A tryptophan on a helix, with leucine, valine and methionine nearby and acidic residues around the edges, marks the binding site on this bacterial integron gene cassette protein. All structures and binding outcomes described here come from a prediction model, and none has been measured.

The target sequence: MSGLGECPGEPLVGDDVSGYPPVIRSFNVDVGYLDDSTTVREGLCGVFGPTAVCDEGSFLAVTIPEDYKNQTLILHWIGVLKEMGCDVRTFS

The starting design, an 85-residue minibinder: SPEIEEALKRLIRLIKRLLRKIIDIIKYVIRKIRKALGKKNPSEEELADIAQMIKGATRFHVVVIKFIVKQIKKFIEKRREKEQQ

The predicted pose of the binder on its target:
């Protein structure tokens, strides 16, 4: 019985425009178990620019530049990081 | 040994998943390029976005390659340790 209703949730009726994902403005990358945070940092600097990435010791803090508008591509990069085993937390 | 064979299977699956993600990024970038090439006058902003995507994709592949090489090295060391028992 719990399998019924797994269809995507119904949209809200009326003028509500909910369901859009929040715009990602920054994200934190925990690379501790990879033990190669330098390589990940350099890659993130290559994608977002060197000033976008701050090494906080236990994680890398990435601030999305305002001129980087492609949210779909940000999600793709986050997906790659997660597949490599990084723990990624996003902020809007 | 069954332990080493399972570790190899996990490694291959990981590599396949990573390659799939990279291919998806490449496909996305190619679609953006095709859209821009179909326009008579693509905007300067659109062209800058494409350049940013290409730069990022080329730079980040080094990260993925280095990670894969490291995972292969870990597997080889694990296999070597098992053989020395």
């Amino acid at each position: 019985m719990s399998g019924l209703g797994e269809c995507p949730g119904e949209p809200l009726v009326g003028d509500d425009v909910s369901g859009y994902p929040p715009v990602i403005r920054s994200f934190n990358v925990d690379v501790g178990y990879l033990d190669d945070s330098t390589t990940v940092r350099e890659g993130l600097c290559g994608v977002f620019g060197p000033t976008a990435v701050c090494d906080e010791g236990s994680f890398l803090a990435v601030t999305i530049p305002e001129d980087y508008k492609n949210q779909t591509l940000i999600l793709h990069w986050i997906g790659v990081l997660k597949e490599m085993g990084c723990d990624v937390r996003t902020f809007s | 040994s069954p332990e080493i064979e399972e570790a190899l299977k996990r490694l291959i699956r990981l590599i396949k998943r990573l390659l799939r993600k990279i291919i998806d990024i490449i496909k996305y970038v190619i679609r953006k390029i095709r859209k821009a090439l179909g326009k008579k006058n693509p905007s300067e902003e659109e062209l800058a976005d494409i350049a940013q995507m290409i730069k990022g994709a080329t730079r980040f592949h080094v990260v993925v390659i280095k990670f894969i090489v490291k995972q292969i090295k870990k597997f080889i060391e694990k296999r070597r340790e098992k053989e020395q028992q």

The binder meets the site with two helices. Helix 1 lies along the target helix running from Thr72 to Met84, which carries that tryptophan, Trp77. Helix 2 sets the binder's Phe60, Val63 and Phe67 against a largely nonpolar surface that includes the target's Leu34, Val40, Trp77, Val80 and Met84. Each trial makes one or more swaps in the working design, the best so far, and is judged against it.

## Trial 1: position 64

V64S puts a small polar side chain in helix 2, where valine grazes the target's Val80 and Met84. Computed binding goes down, and the swap is dropped. Serine only brushes Val80, and the binder's Leu18 loses contact with the target's Glu83. Even this marginal position probably benefits from covering nonpolar surface.

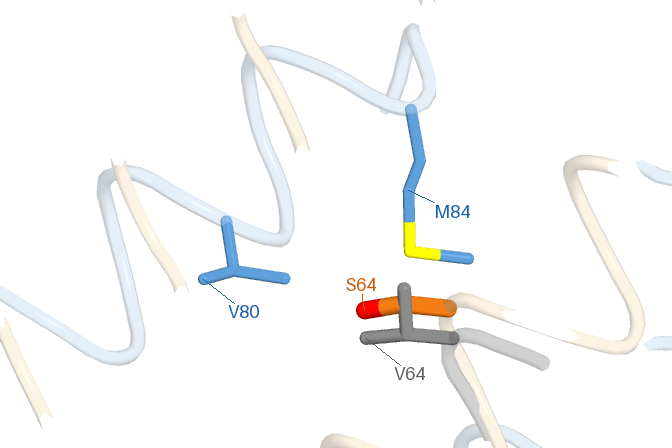
V64S beside the target's Val80 and Met84, with the old side chain in gray, the new one in orange and target residues in blue. In every panel, a dashed line is a polar contact in that particular model; the description keeps to bonds found in a majority of the models.

## Trial 2: positions 14 and 17

L14H and R17L both face the target's Glu83, which Leu14 skims and Arg17 holds in a salt bridge. The pair is predicted to impair binding and is not kept. His14 hydrogen-bonds to the Glu83 backbone and both new residues lie against that glutamate, but the salt bridge is gone. The new hydrogen bond may be poor compensation for the charge pair.

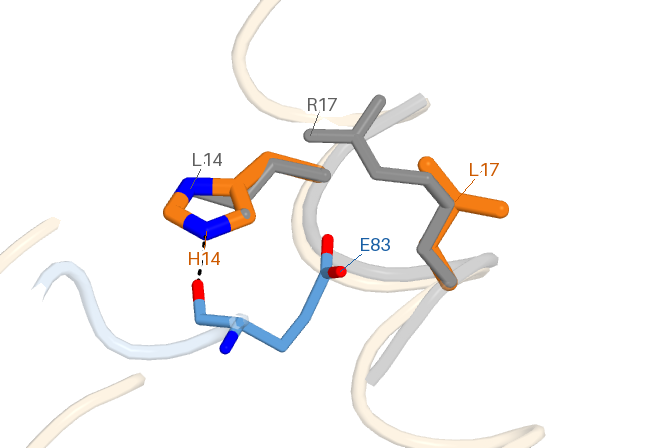
R17L and L14H near the target's Glu83.

## Trial 3: positions 25, 28 and 67

I25L, Y28Q and F67V come together. Ile25 rests on the target's His76 and Trp77, Tyr28 hydrogen-bonds to Asn70 and covers Thr72 and Leu73, and Phe67 meets Leu34 and Met84. The set is expected to reduce affinity and is discarded. Leu25 and Val67 keep the same partners, while Gln28 loses the hydrogen bond and makes only glancing contacts. Giving up two aromatic rings may leave less surface buried.

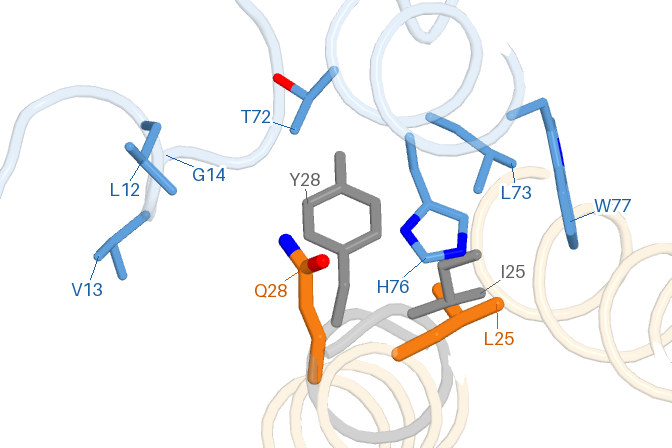
Y28Q and I25L with target residues including Thr72, Leu73, His76 and Trp77.

## Trial 4: positions 55, 66 and 67

K55H, K66P and F67S alter helix 2, where Lys55 brushes the target's Gly46, Lys66 leans on Thr39, and Phe67 covers Leu34 and Met84. Computed binding goes down sharply, so none is retained. His55 and Pro66 keep their contacts, but Ser67 hardly reaches Met84, and the binder's Phe60 and Val63 lose some packing. Proline tends to distort a helix and serine offers little nonpolar surface, so either could be responsible.

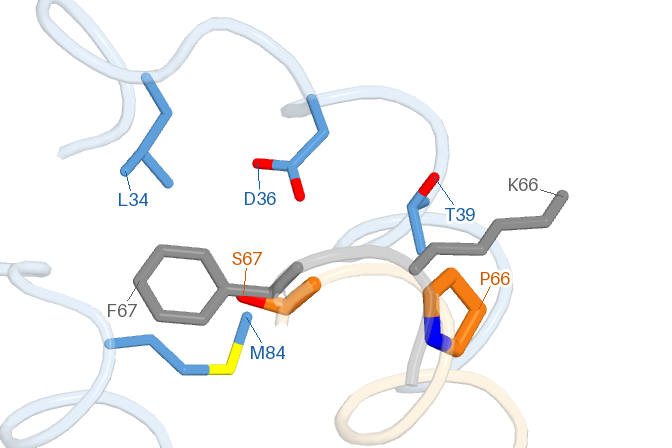
F67S and K66P with the target's Leu34, Asp36, Thr39 and Met84.

## Trial 5: positions 17 and 67

R17K changes the binder's salt-bridge partner for the target's Glu83, and F67M replaces the ring lying on Leu34 and Met84. Together they are predicted to diminish binding greatly, and both are dropped. Lys17 preserves the salt bridge, but the binder shifts, with Met67 leaving Leu34 to lie on Val40, Trp77 and Met84. A flexible methionine may position helix 2 less well than a rigid ring, although the lysine could also contribute.

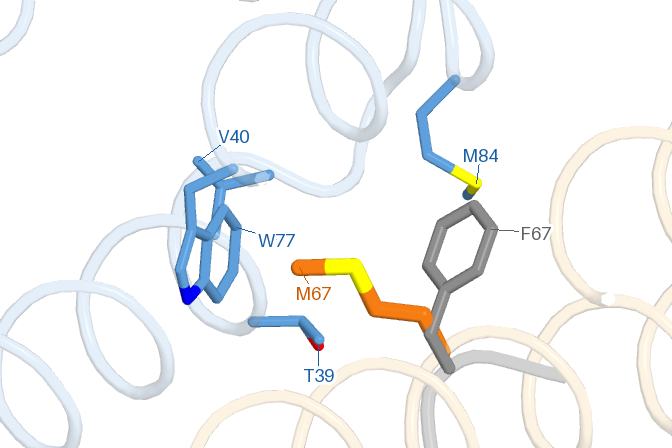
F67M, with the old binder laid onto the new pose, near the target's Thr39, Val40, Trp77 and Met84.

## Trial 6: positions 21 and 70

K21R and K70Q replace two binder lysines. Lys21 lies on the target's Gly79 and Glu83, and Lys70 hydrogen-bonds to the Leu34 backbone. The pair is predicted to improve binding and enters the working design. Arg21 adds contact with Val80 and a salt bridge to Glu83, while Gln70 merely grazes Asp36. The binder's Lys74 also pairs with the target's Asp35. The new charge pairs plausibly outweigh the lost hydrogen bond.

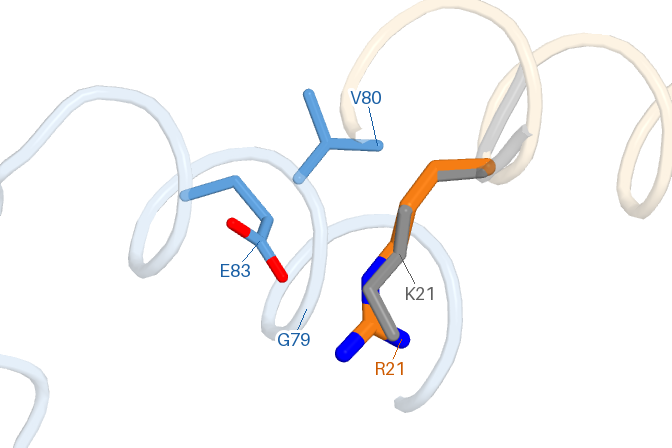
K21R with the target's Gly79, Val80 and Glu83.

## Trial 7: position 60

F60L shrinks a central binder residue that touches the target's Gly43, Leu44, Trp77, Val80 and Leu81. This is predicted to boost binding, and it is carried forward. Leucine holds only Trp77 and Val80, but its neighbors gain: Arg59 reaches the target's Val47, Val63 reaches Trp77, and Val64 settles on Val80. Although the binder's Ile25 and Met53 lose some packing, the smaller side chain may let helix 2 sit more snugly.

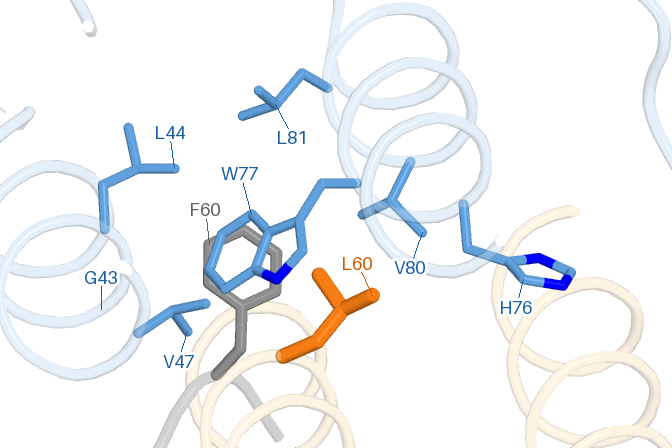
F60L among target residues including Gly43, Leu44, Trp77, Val80 and Leu81.

## Trial 8: positions 60 and 74

L60M replaces the leucine on the target's Trp77 and Val80, and K74N removes the lysine paired with Asp35. Computed binding goes down, leaving the working design unchanged. Met60 trades Val80 for Gly43, Asn74 has no stable partner, and the binder's Arg59 and Val63 give up their recent gains. Looser seating of helix 2 and the missing salt bridge are both plausible causes.

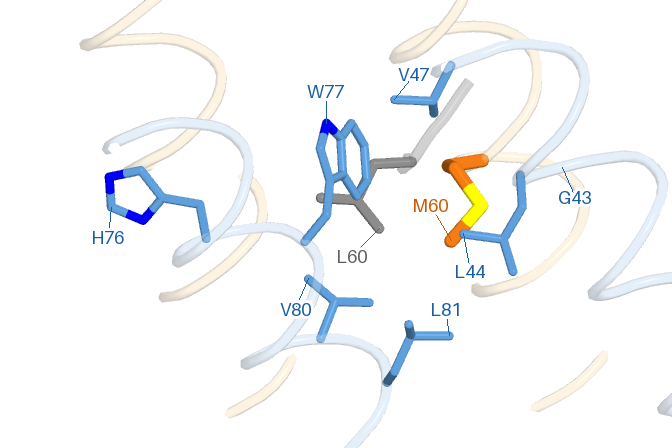
L60M with target residues including Gly43, Trp77 and Val80.

## Trial 9: positions 17, 63 and 67

R17H, V63I and F67I change three contact residues. Arg17 pairs with the target's Glu83, Val63 sits among Thr39, Val40, Trp77 and Met84, and Phe67 covers Leu34 and Met84. The combination is expected to reduce affinity severely and is rejected. The model cannot place the binder reliably, so contacts offer no explanation. Histidine is usually uncharged and the isoleucines reshape the nonpolar face, either of which might matter.

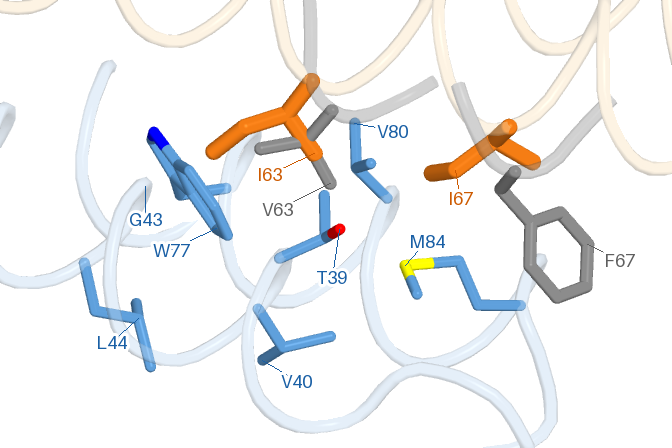
V63I and F67I with target residues including Thr39, Val40, Trp77 and Met84.

## Trial 10: position 48

A48E adds a negative charge to helix 2, at an alanine with no lasting target contact. Computed binding stays about level, and the swap is not adopted. Glu48 finds no partner either. A salt bridge appears between the binder's Glu45 and the target's Lys69, without evident benefit.

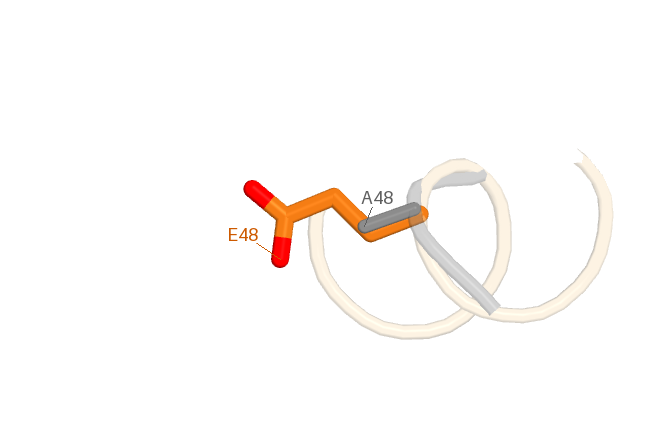
A48E, with no target residue close enough to be drawn.

## Trial 11: positions 14 and 74

L14G removes a binder side chain that skims the target's Glu83, while K74N replaces the lysine paired with Asp35. These swaps are predicted to impair binding and are set aside. Gly14 makes no steady contact, and Asn74 offers Asp35 a hydrogen bond in place of the salt bridge. Both trials containing K74N fare worse, suggesting that the charge matters, though glycine may also destabilize helix 1.

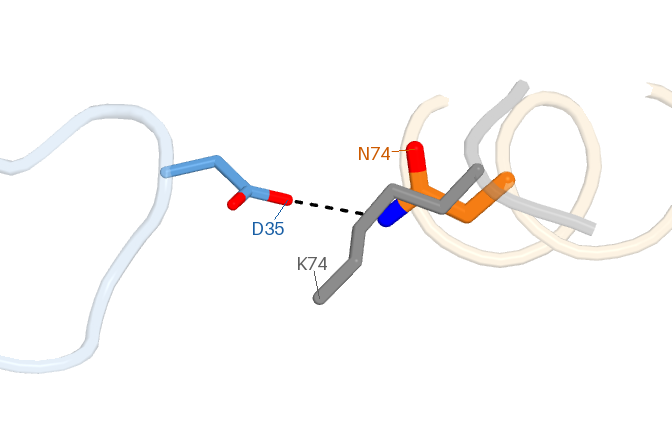
K74N beside the target's Asp35.

## Trial 12: positions 25 and 49

I25L changes the branching of a binder residue resting on the target's His76, and D49N neutralizes an aspartate with no stable contact. Computed binding goes up, and both join the working design. Leu25 adds Leu73 to His76. Asn49 brushes the target's Asn70, which gains contact with the binder's Met53 but loses its hydrogen bond to Tyr28. Better nonpolar packing or less negative charge near an acidic target could explain the gain. The result also suggests that I25L was not the main problem in trial 3.

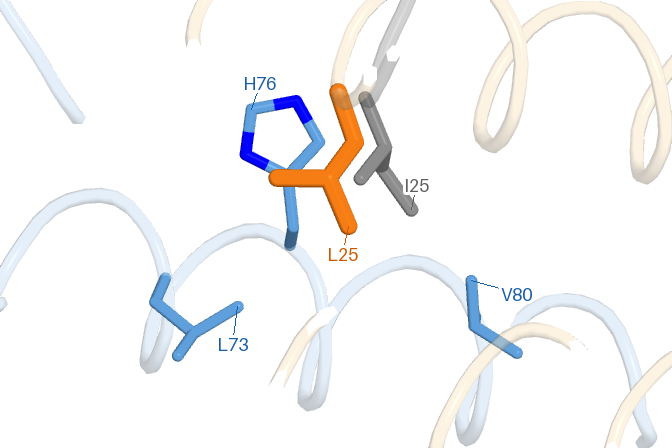
I25L with the target's Leu73, His76 and Val80.

## Trial 13: positions 21, 28 and 70

R21K, Y28K and Q70I are made together. Arg21 hydrogen-bonds to the target's Gly79 backbone and pairs with Glu83, Tyr28 hydrogen-bonds to Thr72, and Gln70 grazes Asp36. The set is expected to enhance affinity and is carried forward. Lys21 loses the polar links but still lies across Gly79, Val80 and Glu83. Lys28 rests on Thr72 and His76, Ile70 meets Asp35, and the binder's Asn49 now hydrogen-bonds to the target's Asn70. No swap can be credited alone, but neither the arginine nor the tyrosine appears essential.

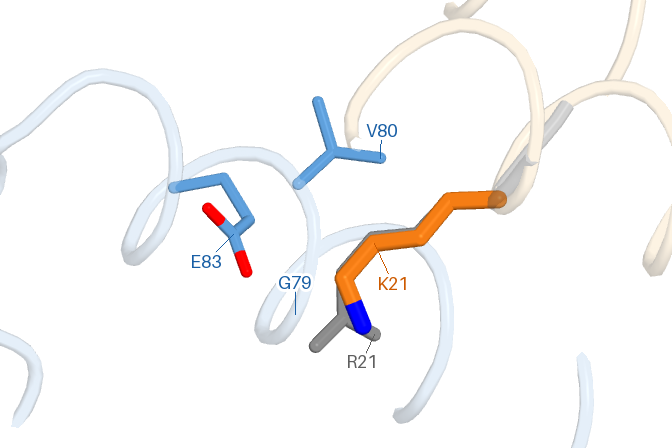
R21K with the target's Gly79, Val80 and Glu83.

## Trial 14: positions 21, 25 and 57

K21A shortens the side chain spanning the target's Gly79, Val80 and Glu83. L25I changes the one on Leu73 and His76, and A57L enlarges an alanine that skims Leu73. Computed binding goes down steeply, and all are discarded. Ala21 only brushes His76 and Val80, Ile25 trades Leu73 for Trp77, and Leu57 also presses on Trp77. Hydrogen bonds from the binder's Asn49 and Lys55 disappear. Lost reach at position 21 and crowding near the tryptophan may both contribute.

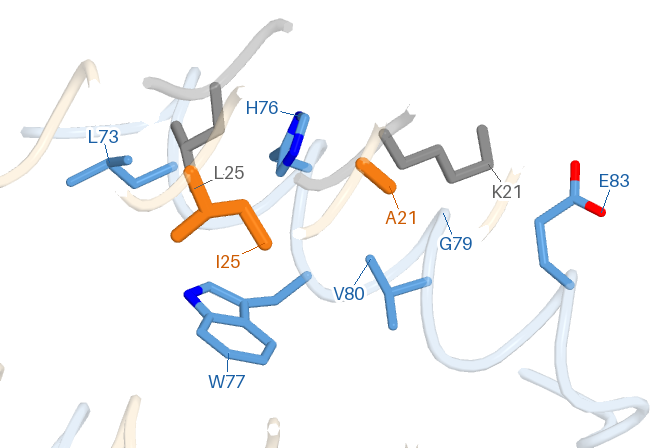
K21A and L25I with target residues including Leu73, His76, Trp77, Val80 and Glu83.

## Trial 15: positions 24, 55 and 60

D24Q, K55Q and L60M span both binder helices. Asp24 grazes the target's His76, Lys55 hydrogen-bonds to the Gly46 backbone, and Leu60 sits on His76, Trp77 and Val80. The set is predicted to diminish binding substantially and is not kept. Gln24 makes no lasting contact, and Gln55 keeps the hydrogen bond. Met60 stays on Trp77 but turns toward Gly43, Val47 and Leu81, while the binder's Gly56 loses its backbone hydrogen bond to Trp77. As in trial 8, methionine may seat helix 2 less well, though neither trial isolates it.

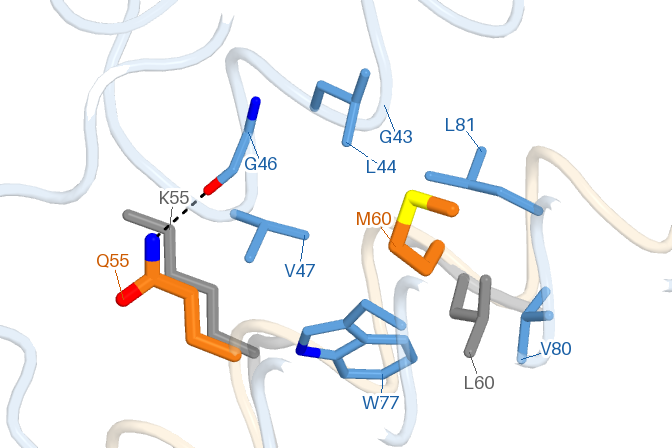
L60M and K55Q with target residues including Gly43, Gly46, Val47, Trp77 and Leu81.

## Trial 16: position 55

K55R keeps the positive charge on a binder residue that hydrogen-bonds to the target's Gly46 backbone. It is predicted to leave binding essentially unchanged, and lysine stays. Arg55 makes no steady contact, which suggests that this hydrogen bond contributes little.

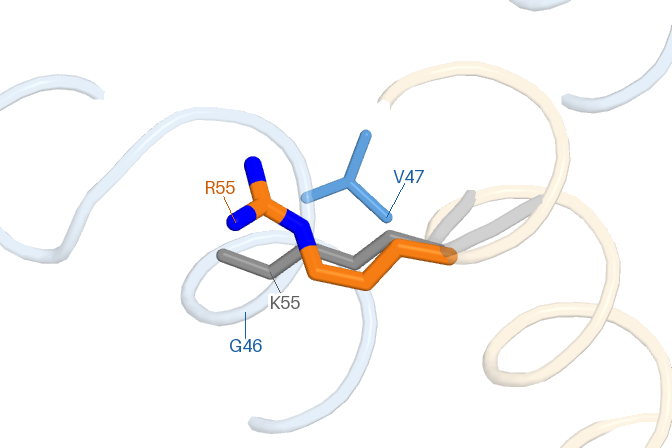
K55R near the target's Gly46 and Val47.

## Trial 17: position 48

A48E is tried on the updated working design, where Ala48 still has no stable target contact. Expected affinity hardly moves, and alanine is retained. Glutamate again engages nothing, consistent with a position outside the interface.

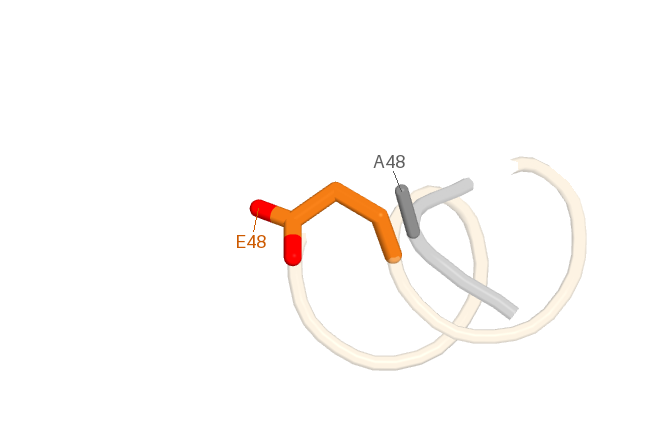
A48E, shown without target residues because none is near enough.

## Trial 18: positions 18 and 25

L18D and L25S make two helix 1 leucines polar. Leu18 lies against the target's Glu83, and Leu25 against Leu73 and His76. The pair is predicted to impair binding heavily and is dropped. No dependable binding arrangement emerges. Aspartate would probably repel Glu83, and both swaps strip nonpolar surface from the helix.

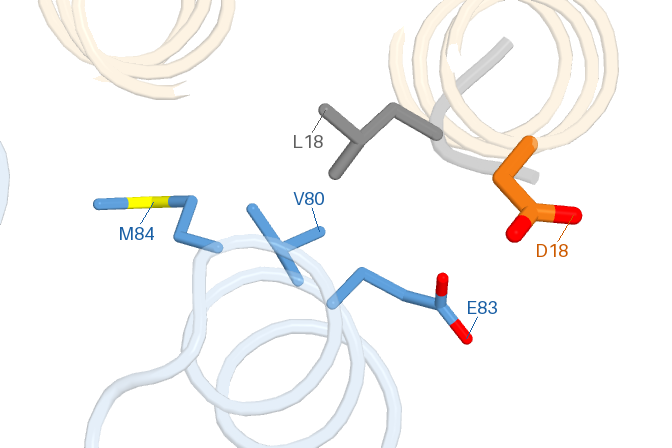
L18D with the target's Val80, Glu83 and Met84.

## Trial 19: positions 21, 53 and 56

K21R, M53Q and G56L are combined. Lys21 spans the target's Gly79, Val80 and Glu83, Met53 rests on Asn70, and the Gly56 backbone hydrogen-bonds to Trp77. Computed binding goes down by a wide margin, and the swaps are rejected. The binder's placement is too uncertain to read contacts. Since Arg21 was accommodated earlier, suspicion falls on the other two, particularly a leucine where glycine allows close approach to Trp77.

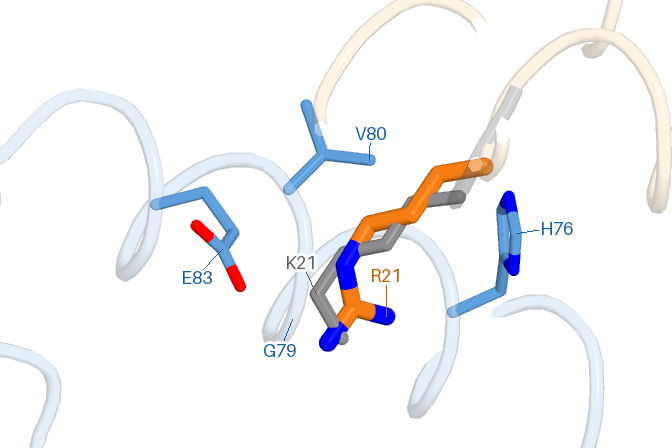
K21R with the target's His76, Gly79, Val80 and Glu83.

## The resulting design

The best design is the one from trial 13: SPEIEEALKRLIRLIKRLLRKIIDLIKKVIRKIRKALGKKNPSEEELANIAQMIKGATRLHVVVIKFIVIQIKKFIEKRREKEQQ

It differs from the start by I25L, Y28K, D49N, F60L and K70I, with position 21 back at lysine. Its predicted binding is far better than the starting design's, and its interface is modelled with confidence.

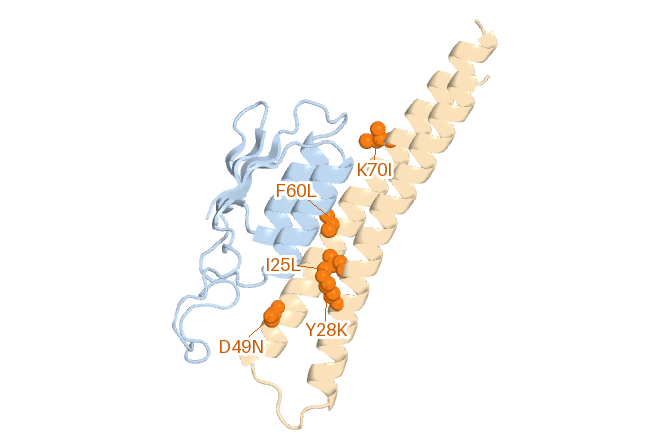
The whole final complex, with the target in pale blue, the binder in pale orange and side chains that differ from the start as orange spheres.

## What this target wants

The predictions favor a closely fitted nonpolar center around the target's Trp77, Val80 and Met84. On binder helix 2, that means leucine at 60, valine at 63 and 64, phenylalanine at 67, and little bulk at 56 and 57. The preferences for Leu60 over phenylalanine and Val64 over serine rest on single swaps, while the others are inferred from combinations. On helix 1, they favor leucines at 18 and 25 and a long lysine or arginine at 21.

At the edges, the favored designs pair the binder's Arg17 with the target's Glu83 and Lys74 with Asp35, and offer Asn49 to the target's Asn70. Binder position 48 tolerates glutamate, and 55 accepts either lysine or arginine.

The predictions argue against small polar residues on the nonpolar face, an acid beside the target's Glu83, proline or added glycine within the helices, and extra bulk against Trp77. Every trial that replaces the binder's Arg17, Phe67 or Lys74, or puts methionine at 60, lowers computed binding, though always alongside other swaps.